Pairing a minibinder with a strand of SecB

An exposed β-strand poses an awkward problem in recognition. Its backbone offers hydrogen bonds to almost any extended chain, so a partner must distinguish itself through side chains that suit the surrounding surface. The target here was the preprotein translocase subunit SecB from Peptoniphilus, and the binder was a 94-residue miniprotein. All structures and binding outcomes were computed, and none was tested by experiment.

Target sequence: MTDKLDRKDSEMNGSINFEGYKILKSSFELNTEFSSDKPIDISIGLGHDYQIEETDMRVQLSVKVFEDAKNNDLPFELLLTIEGQFTFDKGVDAKKFLPNTLAILYPYIRAVVSSYTALANVTPLFIPTININNYLKNVEKESSCDIKNE

Starting binder: SIRKRRWLYLFDFPDGESGEITVEVEDDEDDPDNLILTVEYQFDDDEVNSFEIIYDKDDSVDDVLYDVRQEIENADVDESKKDLMFDSVKSVLQ

Computed backbone of the complex, before any changes:
Amino acid sequence: MTDKLDRKDSEMNGSINFEGYKILKSSFELNTEFSSDKPIDISIGLGHDYQIEETDMRVQLSVKVFEDAKNNDLPFELLLTIEGQFTFDKGVDAKKFLPNTLAILYPYIRAVVSSYTALANVTPLFIPTININNYLKNVEKESSCDIKNE
Amino acid sequence: SIRKRRWLYLFDFPDGESGEITVEVEDDEDDPDNLILTVEYQFDDDEVNSFEIIYDKDDSVDDVLYDVRQEIENADVDESKKDLMFDSVKSVLQ
Repeated sequence: MTDKLDRKDSEMNGSINFEGYKILKSSFELNTEFSSDKPIDISIGLGHDYQIEETDMRVQLSVKVFEDAKNNDLPFELLLTIEGQFTFDKGVDAKKFLPNTLAILYPYIRAVVSSYTALANVTPLFIPTININNYLKNVEKESSCDIKNE
Repeated sequence: SIRKRRWLYLFDFPDGESGEITVEVEDDEDDPDNLILTVEYQFDDDEVNSFEIIYDKDDSVDDVLYDVRQEIENADVDESKKDLMFDSVKSVLQ
């Protein structure tokens, strides 16, 4: 069976079209003073912002990997922001679908992190488990809508 | 300077334990001169815990971080996790 039969993007909530993403910002800095002899904790921060104009929505998703690596004796710092473009059917309240847009963007920023670390020739960092569920759950509260997303 | 609404920090420790910290800053609906800092945390399968600090927008970050430190010192978590919680909040407030 094809993905067309199992999933229809234009019919997923009947409302959202993902038009693609762009990398808005990237910053990588190797910590040349890093000591490699101890196990390190993996730390990843996520944040977002958005703008809505009529039926268009831009959503920024940001990640911080090893923030302030030099002062924290971590191997490198990677800061990334991607922006997704979304369109909605006329009359749709785009803000209610913010959690859905973040869920669409998350796999992409995960892939960008993995590709960037591989390209930079550092130990590949796969974001092994980002518990996006907690992030999305609180975003759903901010949307102030009756969306049932359990 | 519009703050991002929420930051989620995820930790994967070498021993297989995990951690999550959510740091949120929002305007106080009751007093427009104030901000509300909410910190929520969970390590491994422990219960989710949280604390909240209400601060004047004109207060220094150092004063807010002092109160954050006091709240974190009362958390029932290992000292290393307390440092991670503090650093996560500091990262948002900078």

In the starting model, the binder's first strand paired with the backbone of target Ile42, Ile44 and Leu46, close to a target helix bearing Tyr135 and Glu142. Each design made substitutions in the best binder so far, the incumbent, and was compared with it.

The first design was D12W+S91R. Binder Asp12 had paired with the backbone of target Ile42, and Ser91 had hydrogen-bonded to target Lys64 and Glu67. For this variant, binding probably persisted almost unchanged, and the incumbent stayed. Trp12 kept the pairing and reached target Ile44, Pro128 and Asn131, while Arg91 gave up Lys64 and formed a salt bridge with Glu67. The added contacts brought no evident net benefit.

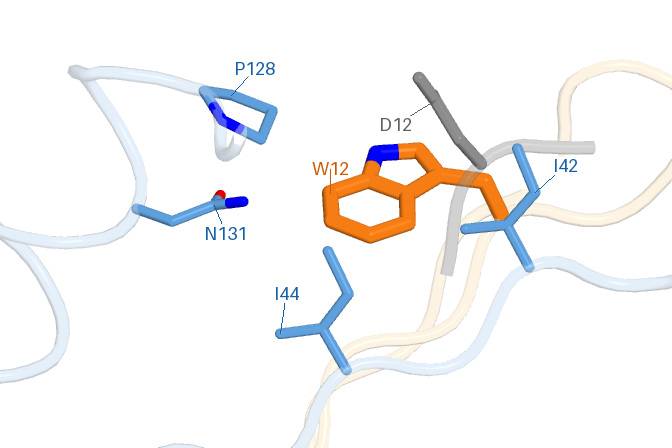
D12W beside target Ile42, Ile44, Pro128 and Asn131, with the old side chain gray, the new one orange and target residues blue. In every panel, a dashed line is a polar contact in that particular model; some don't hold up in repeat predictions, and the text doesn't count them.

In E20L+S91N, the binder exchanged Glu20, which had hydrogen-bonded to target Asn131, along with the same serine. Predicted affinity was reduced, and the pair was dropped. The complex could not be modelled reliably, so lost polar contacts were only a possible cause, and neither substitution could be singled out.

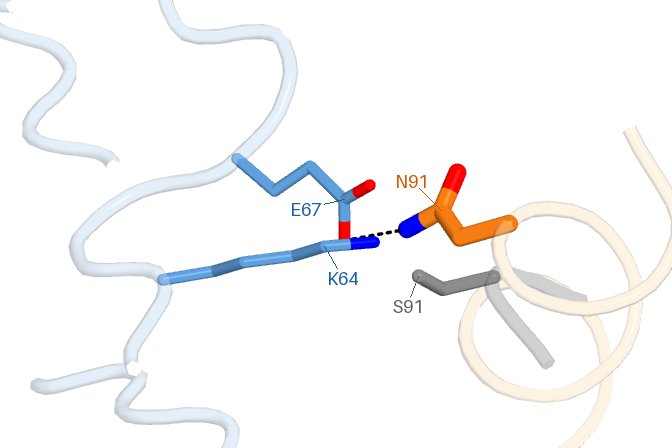
S91N with target Lys64 and Glu67.

P14A altered a loop proline that had rested against target Pro39 and Ile40, just beyond the binder's first strand. Carrying it, the modelled complex appeared more stable, and this design became the incumbent. Ala14 retained both contacts and added a backbone hydrogen bond to target Asp41. Proline has no amide hydrogen to donate, so freeing that group was a likely source of the gain.

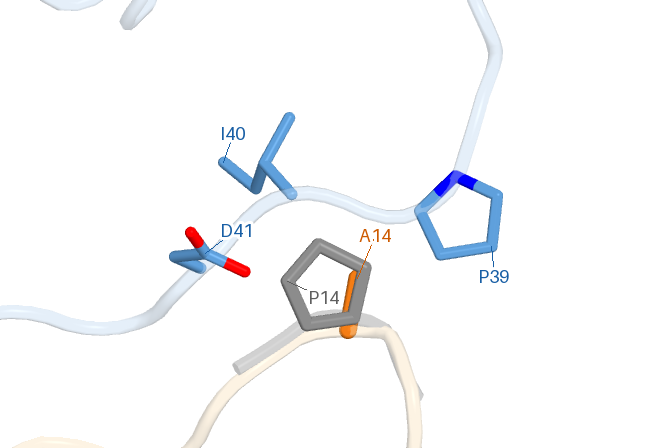
P14A near target Pro39, Ile40 and Asp41, with the old binder laid onto the new pose.

W7I+D12I replaced the aspartate opposite target Ile42 and a tryptophan that had lain across target Gly45, Leu46, Gly47, Ser62 and Lys64. With both included, the binder was predicted to underperform the incumbent, which was retained. Ile12 kept its pairing and met target Pro128, but Ile7 only grazed Leu46 and Gly47, and binder Tyr9 and Ser91 lost hydrogen bonds to Lys64. Glycines leave a bare patch on a sheet, which a short, branched side chain probably covered poorly.

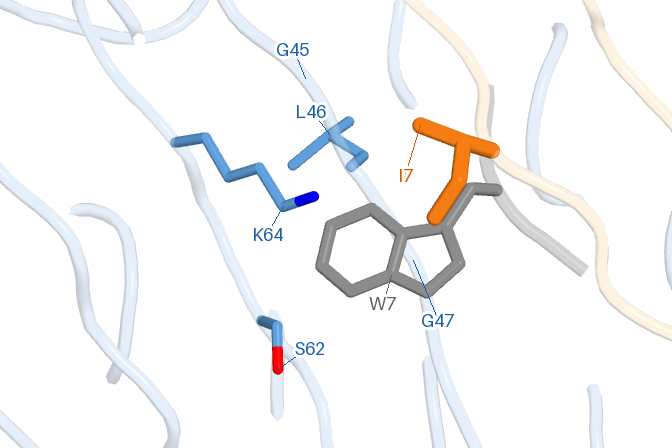
W7I over target Gly45, Leu46, Gly47, Ser62 and Lys64.

W7L changed only the tryptophan over that patch. When introduced, it impaired predicted binding and was discarded. No dependable arrangement of the complex emerged, but the result suggested that hydrophobicity alone could not replace a broad, flat ring.

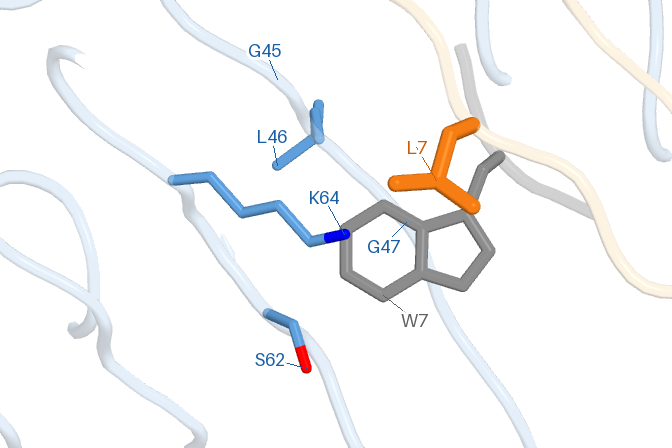
W7L with target Gly45, Leu46, Gly47, Ser62 and Lys64.

F11I+S91R removed a phenylalanine lying against target Ser43 and the serine bonded to target Lys64 and Glu67. The computed consequence was weakened binding, and neither was kept. Ile11 scarcely reached the target strand, binder Asp12 no longer nestled against Ile42, and Arg91 again formed a salt bridge with Glu67. Since Arg91 had been tolerated alongside Trp12, suspicion fell on the isoleucine, though it was never tested alone.

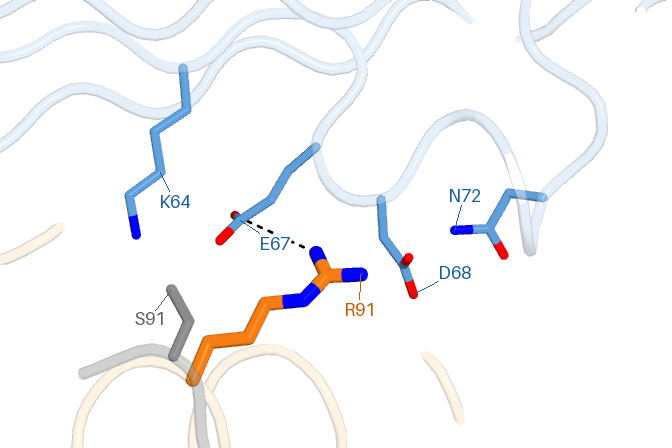
S91R among target Lys64, Glu67, Asp68 and Asn72.

Y9N concerned a tyrosine that had covered target Gly45 and hydrogen-bonded to Lys64. For this variant, predicted binding deteriorated, so tyrosine remained. Asn9 merely brushed target Ile44, Gly45 and Leu46. Although polar, it was apparently too short to cover the glycine or reach the lysine.

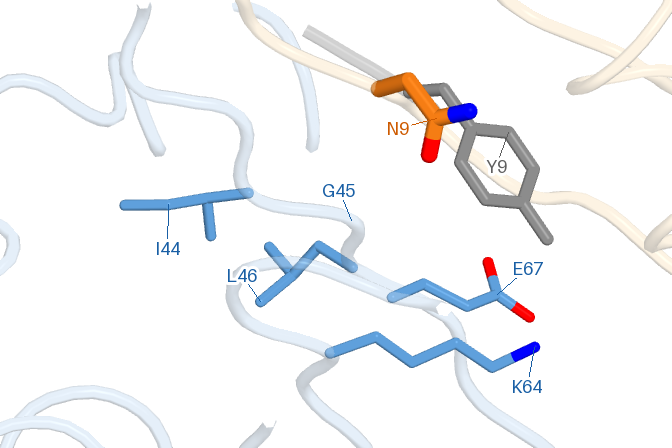
Y9N near target Ile44, Gly45, Leu46, Lys64 and Glu67.

R6T+W7F exchanged an arginine that had formed a salt bridge with target Glu142, together with the tryptophan over the glycine patch. Predicted affinity improved, and both substitutions passed into a new incumbent. Phe7 preserved the tryptophan's contacts, while Thr6 lost the salt bridge but paired with the backbone of target His48. The pairing also spread toward the binder's amino terminus, joining Lys4 to target Tyr50 and Ile2 to target Ile52. The longer sheet plausibly explained the gain. Threonine favors strands, but the credit could not be divided.

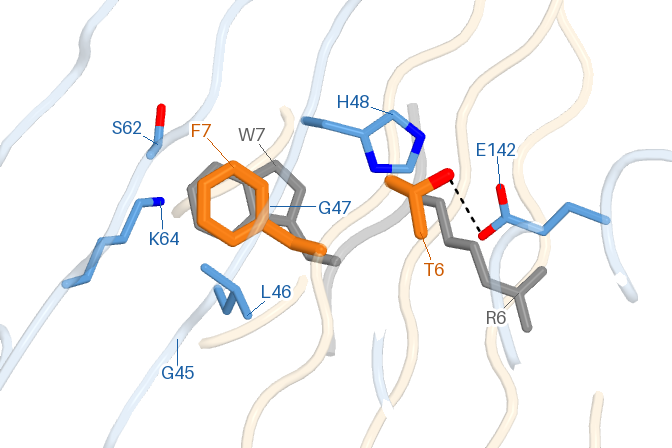
W7F and R6T with target Gly45, Leu46, Gly47, His48, Ser62, Lys64 and Glu142.

In L8I+E24Q, the original leucine had paired with target Leu46 and touched Tyr135, while the glutamate had sat near the like charge of target Glu142. The modelled complex appeared less stable than the incumbent, and the pair was set aside. Ile8 kept the local contacts and Gln24 made no lasting ones, but the backbone bonds at binder positions 2 and 4 disappeared. That shortened pairing may have outweighed any relief of repulsion, although the contacts did not reveal why it occurred.

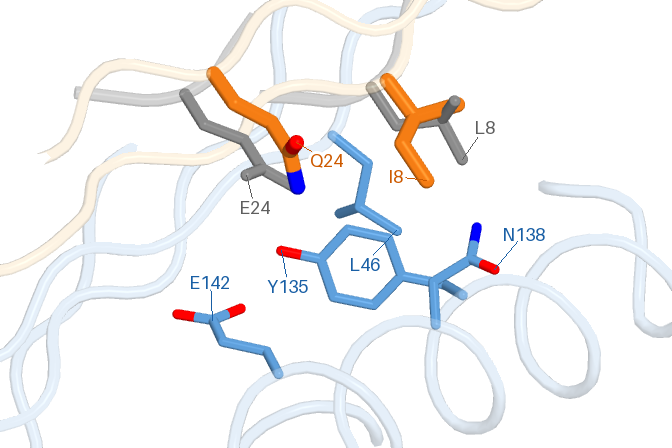
L8I and E24Q near target Leu46, Tyr135, Asn138 and Glu142.

K4G+T6R altered the residues paired with, and resting against, target Tyr50 and His48. With these included, the binder was expected to outbind the incumbent, and it took that place. Both backbone pairings survived, although binder Phe7 drew away from target Gly45. The restored Arg6 regained the Glu142 salt bridge and made a hydrogen bond involving the backbone at target Tyr135. Threonine was thus unnecessary for the longer sheet, and arginine probably helped by linking it to the target helix, though glycine may also have contributed.

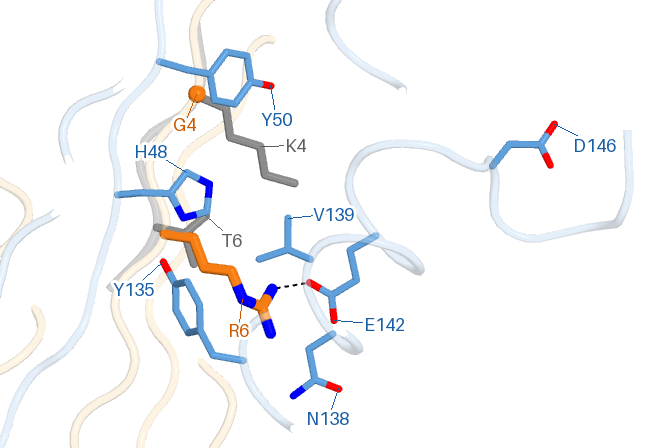
T6R and K4G with target His48, Tyr50, Tyr135, Asn138, Val139, Glu142 and Asp146.

G4Q placed a side chain on the glycine paired with target Tyr50. This impaired predicted binding, and glycine was retained. Gln4 leaned on Tyr50 and binder Arg3 gained a salt bridge with target Asp49, but the backbone bonds to Tyr50 and Ile52 were lost. Side-chain contact seemed a poor exchange for pairing. Lysine had previously paired here, so bulk alone was not a sufficient explanation.

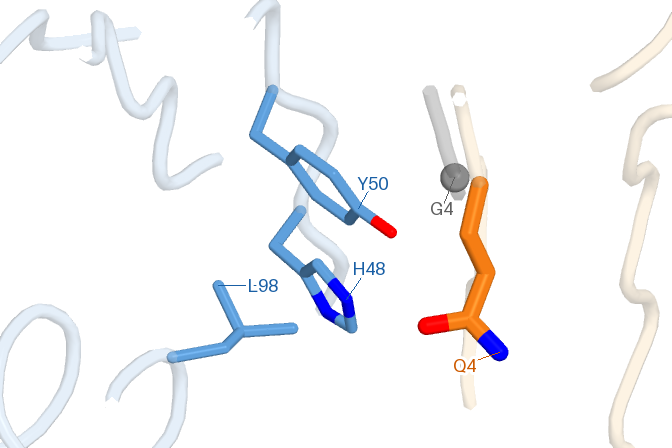
G4Q beside target His48, Tyr50 and Leu98.

I2K+L8A replaced two hydrophobic residues, one paired with and resting on target Ile52, the other paired with target Leu46 and touching Tyr135. The computed consequence was strengthened binding, and both entered the incumbent. Each kept its backbone pairing, Ala8 still touched Tyr135, and binder Arg3 formed a salt bridge with target Asp49, though Lys2 gave up the side-chain contact with Ile52. A smaller residue may have let the strand settle beside the helix, but neither substitution was isolated.

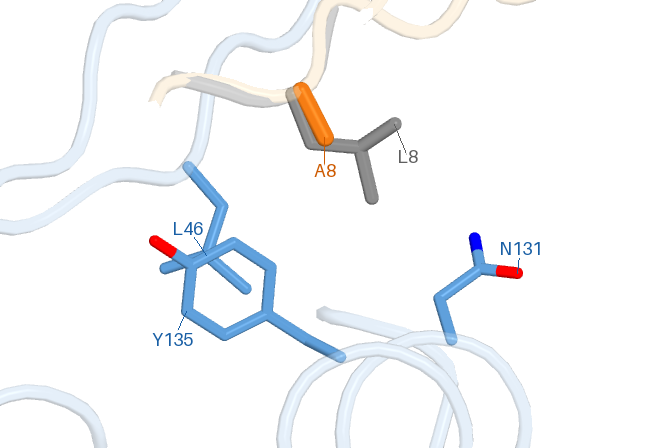
L8A near target Leu46, Asn131 and Tyr135.

F7L+E24I changed the ring lying on target Leu46, Gly47, Ser62 and Lys64, and the glutamate near target Glu142. For this variant, binding probably deteriorated, and the incumbent stood. Leu7 touched only Gly45 and Leu46, and Ile24 hardly met Glu142. Binder Tyr9 switched its hydrogen bond from target Lys64 to Glu67, and salt bridges from binder Arg3 to target Asp49 and binder Glu26 to target Lys95 vanished. Poor coverage at position 7 was again a likely cause.

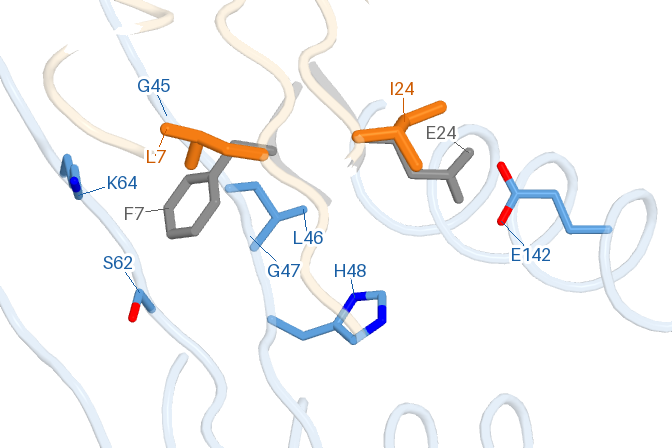
F7L and E24I with target Gly45, Leu46, Gly47, His48, Ser62, Lys64 and Glu142.

F11N+E26Q removed the ring against target Ser43 and a glutamate that had bonded to target Tyr50 and Lys95. Predicted affinity was essentially unchanged, and neither substitution was adopted. Asn11 made only glancing contact, Gln26 had no persistent partner, and binder Arg3 lost its salt bridge. These interactions therefore seemed dispensable, and the earlier setback with Ile11 was hard to blame simply on a missing ring.

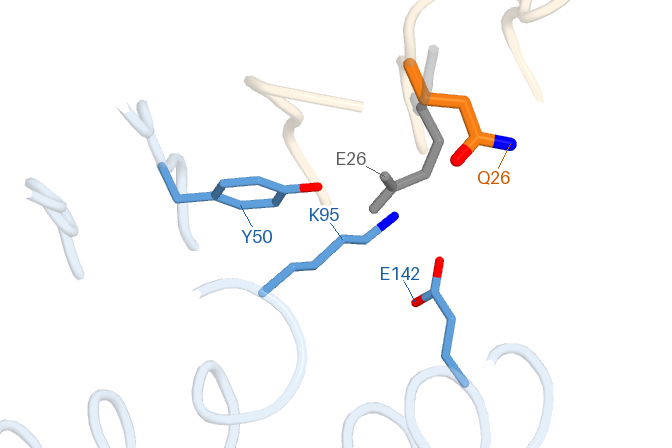
E26Q near target Tyr50, Lys95 and Glu142.

K2E+F7L reversed the charge of the residue paired with target Ile52 and replaced the phenylalanine over the glycine patch. The modelled complex appeared less stable, and the pair was rejected. Glu2 kept its pairing and gained a salt bridge with target Lys95, but Leu7 contacted only Gly45, and binder Tyr9 again traded target Lys64 for Glu67. The new charge pair probably could not offset the missing ring.

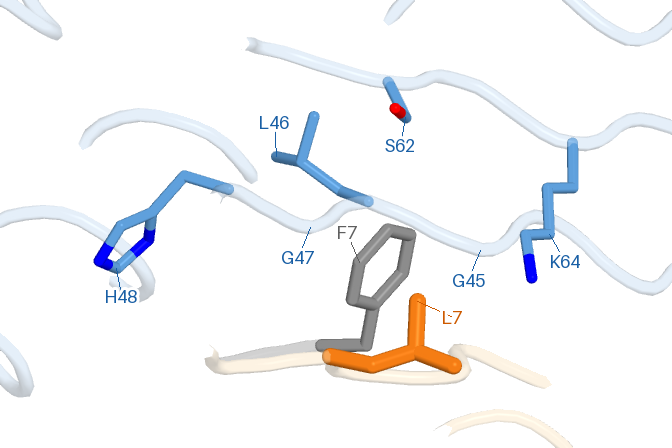
F7L over target Gly45, Leu46, Gly47, His48, Ser62 and Lys64.

The best design overall was the one produced by I2K+L8A. It differed from the start by I2K+K4G+W7F+L8A+P14A, with Arg6 restored. Its interface was modelled with confidence, and its predicted binding was far better than that of the starting binder.

Final binder: SKRGRRFAYLFDFADGESGEITVEVEDDEDDPDNLILTVEYQFDDDEVNSFEIIYDKDDSVDDVLYDVRQEIENADVDESKKDLMFDSVKSVLQ

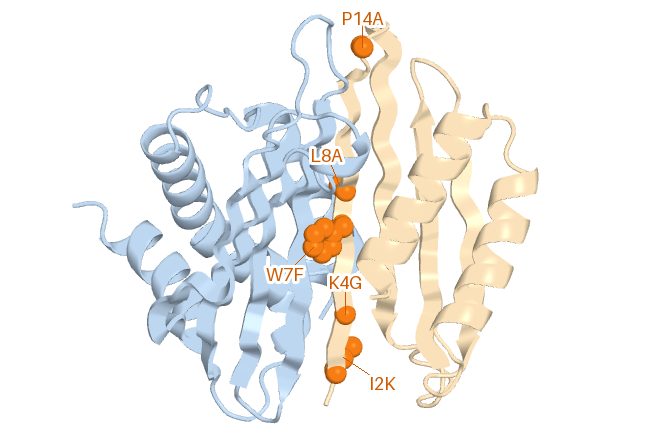
The whole final complex, with the target pale blue, the binder pale orange and side chains that differ from the start as orange spheres.

Above all, the predictions favored long backbone pairing, with binder positions 2, 4, 6, 8, 10 and 12 facing target Ile52, Tyr50, His48, Leu46, Ile44 and Ile42. Over the target's glycine patch they favored aromatic rings, namely phenylalanine or tryptophan at position 7 and tyrosine at position 9, whose hydroxyl could reach target Lys64. Alanine suited position 14 beside target Asp41, and glycine was preferred to glutamine at position 4. Arginine at position 6, reaching target Glu142, alanine at position 8 and lysine at position 2 were supported only as members of paired substitutions.

The predictions argued against leucine or isoleucine at position 7, a short polar residue at position 9, proline at position 14, and changes that loosened the amino-terminal pairing. Peripheral salt bridges and the removal of charge at position 24 did not rescue designs that had lost backbone bonds or aromatic cover.